Q: How can a small protein grip a surface that mixes aromatic rings and small hydrophobic residues with charged side chains? It has to cover the first two without leaving buried charges unpaired. The target here is an NlpC/P60 domain-containing protein from an unclassified Ketobacter.

Target sequence: MTLVSLALLLAGCSTPSGYNSTPYVKASSNADQSADSQAVPLTAAAKKDLAYRAGVAQTLYQQYHDWKHVPYRWGGMNRKGVDCSAFVYLTYANKFNVELPRTTQYQAAVGSPLAKHQLRAGDLVFFKTGRKNRHVGMYVESGKFLHVSEQKGVVISDLDNVYWSKHYWMARRVE

Starting minibinder: MFKPPKNEKDLEKLLKANEKQWEKFIAERMKETGDKENAERILREYEEVQEELREEFEREQRERRRREQ

The predicted pose of the binder on its target:
């Protein structure tokens, strides 16, 4: 429906980067590939960054495999139970040799802020899950993030999931 | 390495550094998109982060005083 689709697209503030966080683009009017197909060759620095981020994603998948049985526990710091910011803290300390602050609130100030469309493996993603409740996870790839769900324990979830999309707050790149 | 602020001076340094990062980030978003509504949303996110940092610091200071009593 062109009118409905056009209205959805023309309501730009309601269809910003959030829709572009989905993995596909229709081959319709704004999918004129000639405008978006201006391929810019990757610089040497960009190639290095891409390779590094692929390695980080692989490490996060390994971390998920190693921890996927671990339940959520408020204040938890070990394999018997872990909370969201502790898991981020432990992952960065053990896998990347970087000591982050322990709490979600201080983790929200680490590194540099970035837009959702700029997310790369390892970046921290933050959510408002309640009036004073904040949640943190680590971006992996393809809209997926690794975190500790109160219901599921250590899990990989989708940013495009209705709940996580609705509660998305902001992102940080540690460096 | 990040270290939580231990006193008001440390907190002000953290808040200032975070402010500088967000000012740069907002400017970059405006240059790239020109989208004022997005910039206003990002400003609100920044303000929320600054409030969270101040609240967390105050919580930790109260906890510290309790342990010293």

A: The binder's residues run from 1 to 69, so every higher number here belongs to the target. Its opening loop lies against Pro101 and Tyr106, its first helix reaches Pro113 and Arg172, and its second runs from Trp169 to Tyr106. All structures and binding effects are computed estimates that experiments would have to confirm. Each design modifies the baseline, the best sequence so far.

Q: What does E45K+L53I do?

A: It scores below the start. Lys45 gains a hydrogen bond to the Trp169 backbone, but Ile53 keeps only Ala109 of leucine's two partners, losing Tyr106. Gln21 also leaves Pro113. The lost packing may outweigh the new bond.

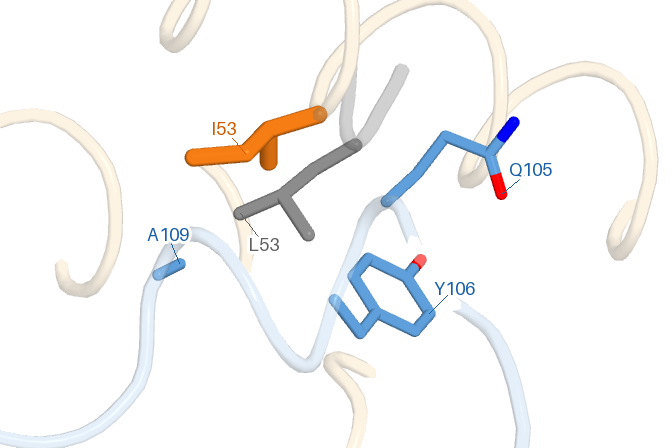
L53I beside target Gln105, Tyr106 and Ala109, with the old side chain gray, the new one orange and target residues blue. The close-ups each come from a single predicted structure, whose polar contacts are dashed; the text goes by what most predictions agree on, which may be fewer bonds.

Q: And F25L+R59V?

A: Predicted affinity falls sharply, and no reliable pose emerges. Phe25 covers Pro113, Leu114 and Ala115 in the baseline, whereas Arg59 only grazes Thr103, so losing the ring is the likelier cause.

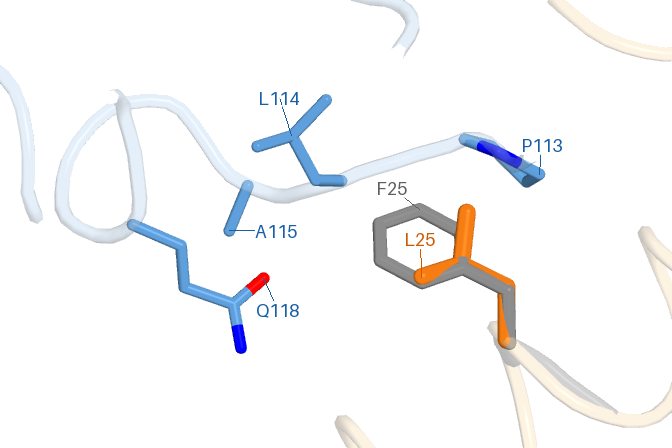
F25L, laid onto the earlier pose, near target Pro113, Leu114 and Ala115.

Q: How does P4F+E37I fare?

A: It comes out far behind in the prediction. Phe4 rests on Tyr106 as proline does, and position 37 has no lasting contact either way. The contacts don't explain the drop.

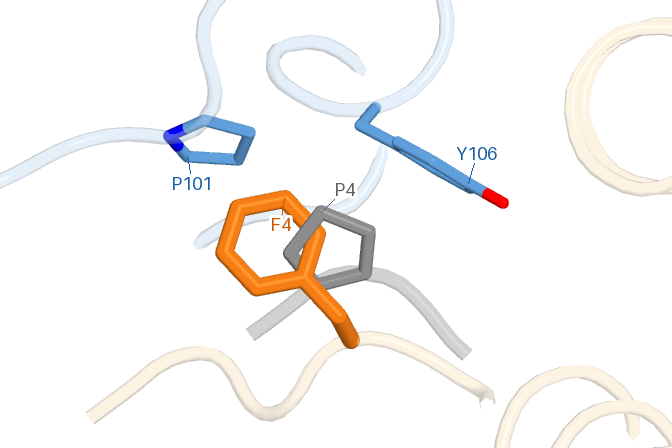
P4F with target Pro101 and Tyr106.

Q: What about F2W+E45N?

A: Predicted binding is improved, making this the baseline. Trp2 keeps Pro101 and Tyr106, though not Val110, and Gln21 slips off Pro113. Where Glu45 hardly reaches Trp169, the shorter, neutral Asn45 lies against it and hydrogen-bonds to its backbone. Either change could be responsible.

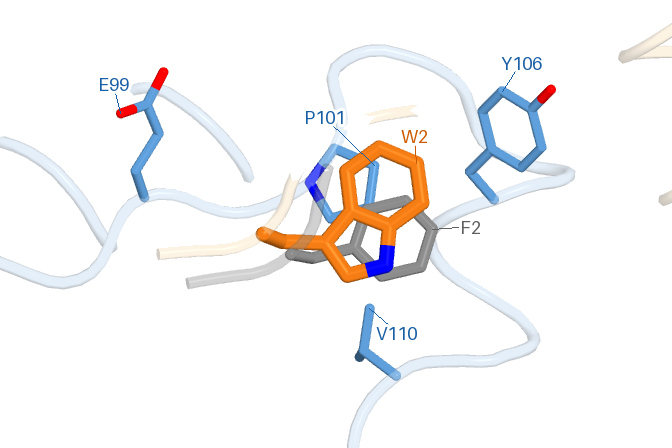
F2W among target Pro101, Tyr106 and Val110.

Q: What happens with W22F+L53W?

A: It underperforms badly in silico, with no dependable placement. The ring against Pro113 shrinks, while a bulky indole replaces the leucine against Tyr106 and Ala109. Lost packing and crowding are both plausible.

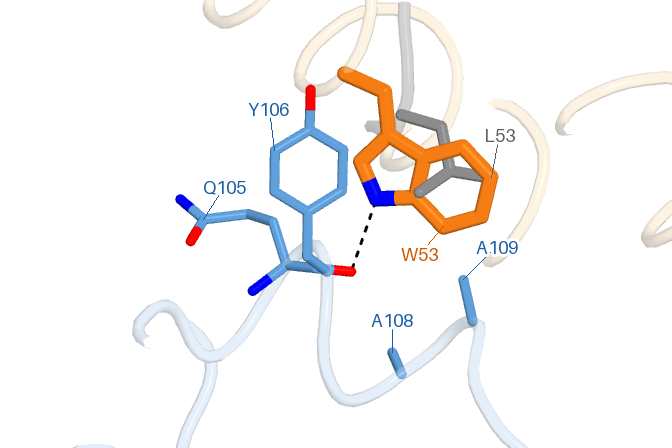
L53W near target Tyr106, Ala108 and Ala109.

Q: And E48D+E52G?

A: This scores above the baseline and replaces it. Asp48 keeps the Lys128 salt bridge and Trp169 packing, but loses the hydrogen bond to Trp169. Gly52 gives up the Arg134 salt bridge and most contact with Gln105, and Glu56 loses its bond to Thr103. Meanwhile Gln21 meets Pro113, Trp22 meets Met170 and Val49 meets Ala108, suggesting that shorter side chains let the helices settle closer.

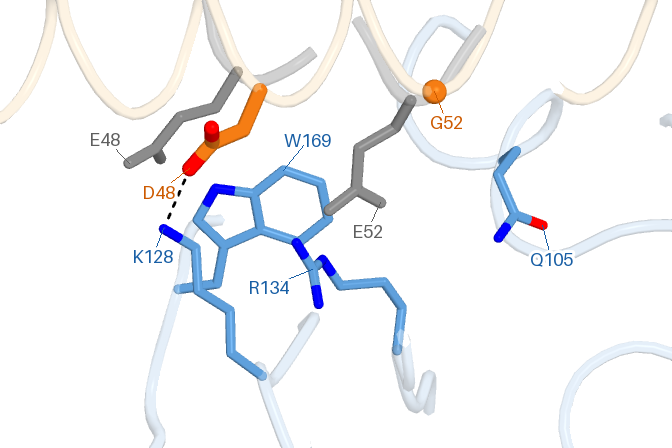
E48D+E52G with target Gln105, Lys128, Arg134 and Trp169.

Q: What comes of N18Y+D48Y?

A: Predicted affinity falls. Tyr18 keeps the hydrogen bond to Arg172 and adds packing on Ala109, while Tyr48 touches Lys128, Arg134 and Trp169. The salt bridge to Lys128 disappears, however, and the extra contact may not repay that loss.

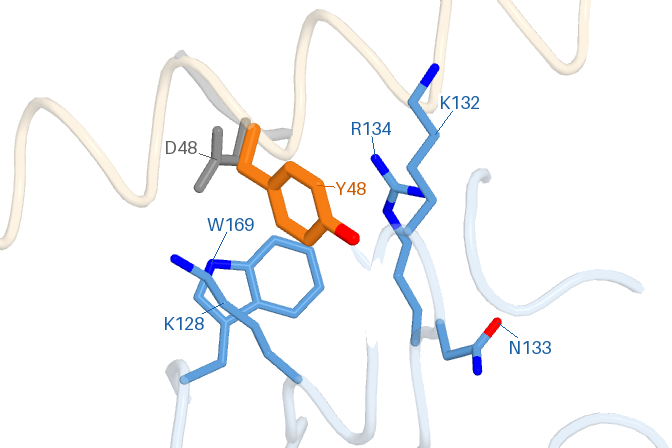
D48Y among target Lys128, Arg134 and Trp169.

Q: How about L53I+F57E?

A: It scores far below the baseline. Ile53 retains both Tyr106 and Ala109. Glu57 hydrogen-bonds to Tyr106, replacing a backbone bond from Phe57, while Glu60 loses its own bond to that tyrosine. Neighboring acids may compete there, though isoleucine's different shape could also matter.

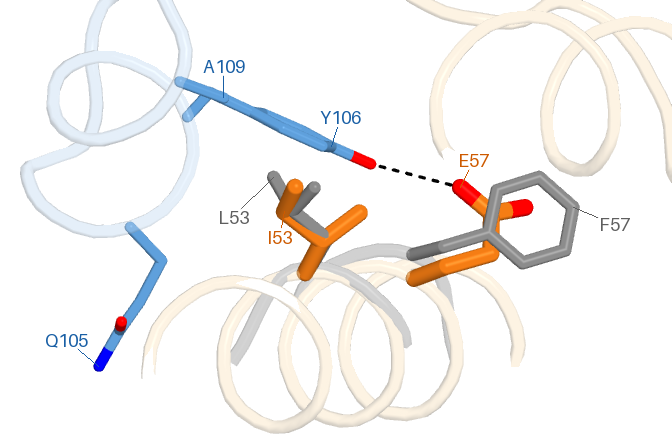
L53I+F57E beside target Gln105, Tyr106 and Ala109.

Q: What does D48L+G52R give?

A: Predicted binding is greatly reduced, and the pose is uncertain. Leucine cannot pair with Lys128 as aspartate does, and arginine brings bulk and positive charge near Arg134. Both seem ill suited to this basic patch.

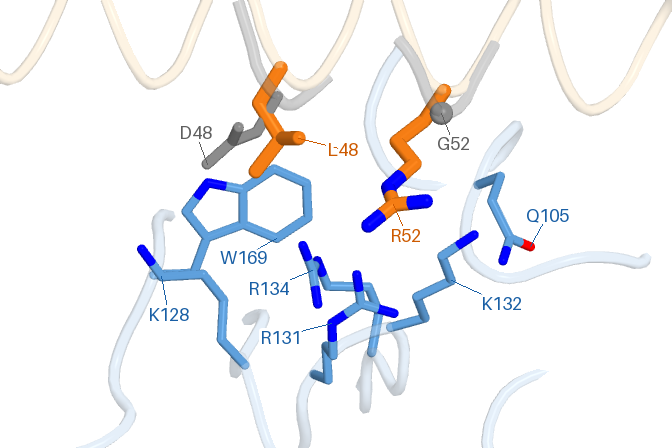
D48L+G52R near target Lys128, Arg131, Lys132 and Arg134.

Q: And L53E+E60R?

A: It lands far behind in the prediction, without a trustworthy pose. In the baseline, Leu53 and Glu60 both lie against Tyr106, and Glu60 hydrogen-bonds to it. Charging one and reversing the other's charge probably disrupts that grip.

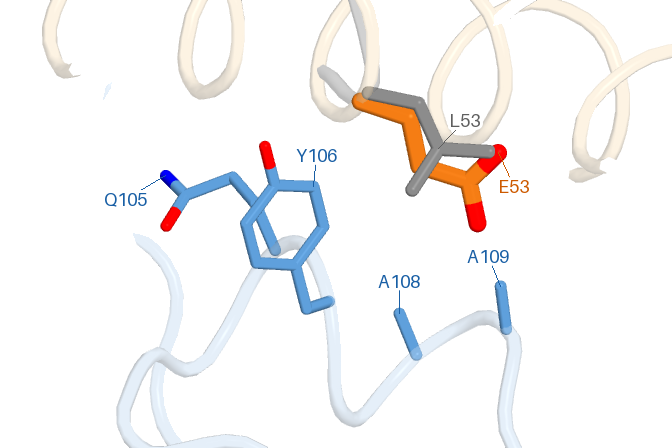
L53E, laid onto the earlier pose, near target Tyr106 and Ala109.

Q: What about M1L+L53K?

A: Predicted affinity drops steeply, again with no clear placement. Met1 merely brushes Glu99, so suspicion falls on lysine, which would put a charge where leucine covers Tyr106 and Ala109.

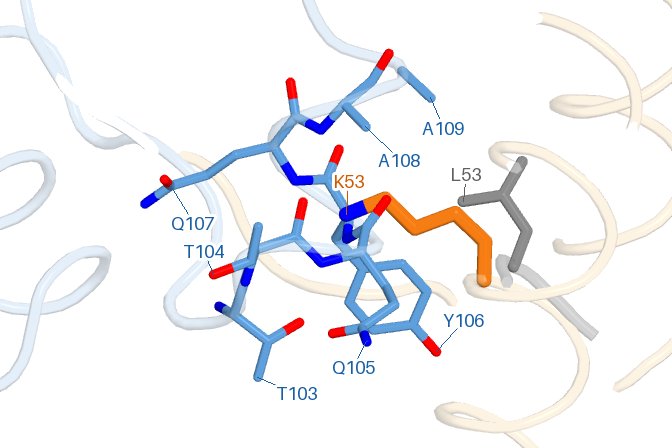
L53K, laid onto the earlier pose, near target Gln105, Tyr106 and Ala109.

Q: How does P4D+R29Q do?

A: It outperforms the baseline in silico and is carried forward. Asp4 sits against Tyr106, which Pro4 by now only skims. Gln29 largely gives up arginine's contact with Ala115, while Glu32 gains a hydrogen bond to His117 and Trp2 reaches Ala109. The benefit may be partly indirect, and neither change can claim it alone.

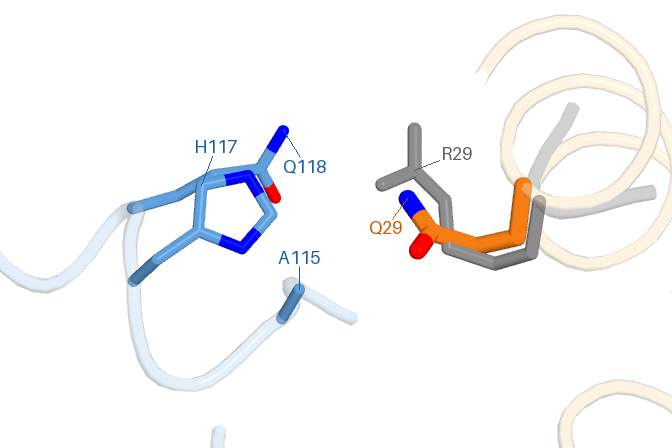
R29Q with target Ala115, His117 and Gln118.

Q: What follows from V49A+L53V?

A: Predicted binding is essentially unchanged, so the baseline stays. Ala49 keeps Trp169 and trades Ala108 for Met170, while Val53 holds Tyr106 but loses Ala109. Asn45 adds a backbone hydrogen bond to Trp169. Smaller nonpolar residues seem tolerable here, at least together.

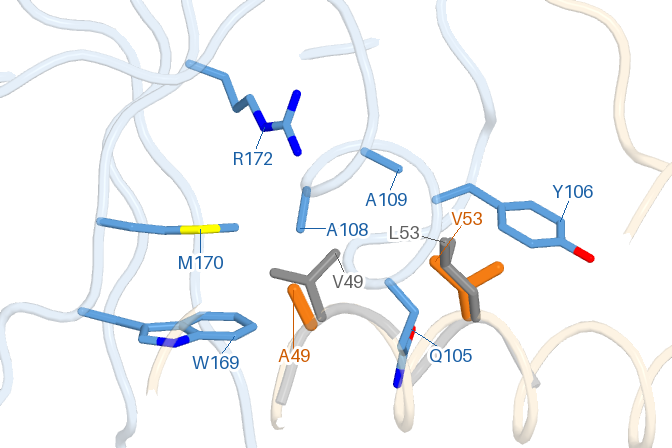
V49A+L53V among target Tyr106, Ala109, Trp169 and Met170.

Q: And F25H+G52A?

A: It scores about level and is not adopted. His25 keeps a flat ring on Pro113 and Leu114 but loses Ala115. Ala52 reaches Gln105 and Arg134, and Glu55 forms a salt bridge with Arg134, so gains may offset the loss.

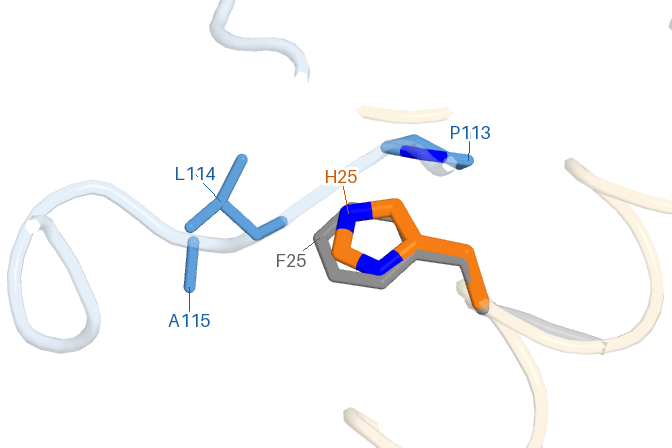
F25H, with the old binder laid onto the new pose, beside target Pro113, Leu114 and Ala115.

Q: What does N18L+E56D do?

A: Predicted affinity holds roughly steady, leaving the baseline in place. Leu18 exchanges the Arg172 hydrogen bond for packing on Ala109. Asp56 stays against Gln105 and Tyr106 and hydrogen-bonds to Thr103, so one polar link goes as another appears.

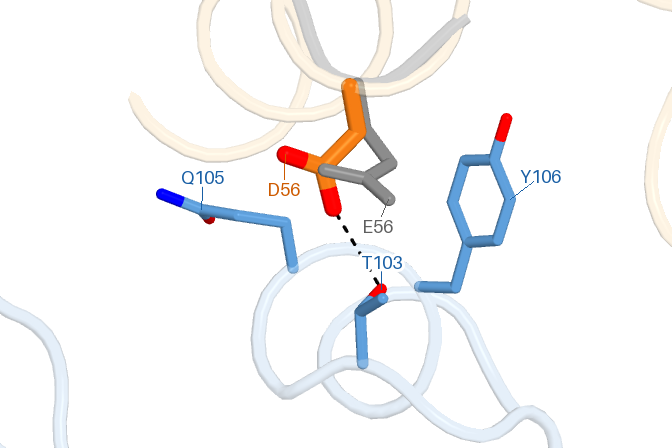
E56D with target Thr103, Gln105 and Tyr106.

Q: How about E56L+E60Q?

A: The prediction is a near tie, and the baseline stands. Leu56 touches Thr103, Gln105 and Tyr106 just as glutamate does, and Gln60 preserves the hydrogen bond to Tyr106. Trp2 trades Ala109 for Leu100, and Leu14 meets Tyr106. Neither negative charge appears essential.

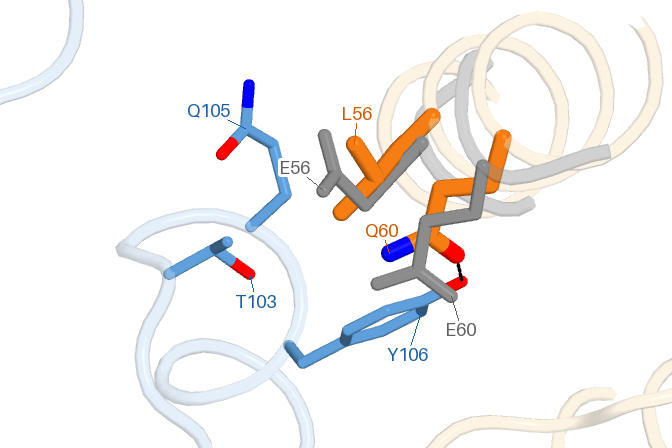
E56L+E60Q beside target Thr103, Gln105 and Tyr106.

Q: Which design is best overall?

A: The one carrying F2W+P4D+R29Q+E45N+E48D+E52G, which scores far above the start and has a confidently predicted interface.

Its sequence: MWKDPKNEKDLEKLLKANEKQWEKFIAEQMKETGDKENAERILRNYEDVQEGLREEFEREQRERRRREQ

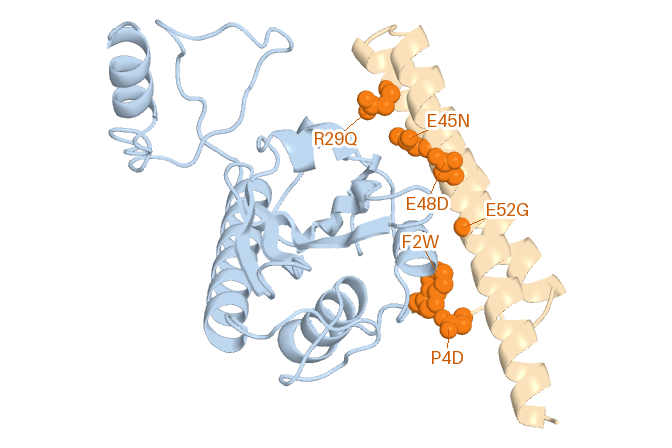
The final complex, with the target pale blue, the binder pale orange and side chains that differ from the start as orange spheres.

Q: What does this target want from a binder?

A: Since the changes come in pairs, preferences at single positions are inferences. The predictions favor surrounding the target's Tyr106 with an aromatic residue at binder position 2, aspartate at 4, a modest nonpolar side chain such as leucine at 53, and a hydrogen-bonding one at 60. They favor rings at 22 and 25 over Pro113. Around Trp169 and Lys128, they favor asparagine at 45, a short acid at 48, a small nonpolar residue at 49, and glycine or alanine at 52. Positions 18 and 56 appear more permissive.

Predicted binding suffers in designs with charge, great bulk or isoleucine at 53, no ring at 25, no acid at 48, phenylalanine at 4 or glutamate at 57. Matching shape and charge seems to count for more than simply adding contacts.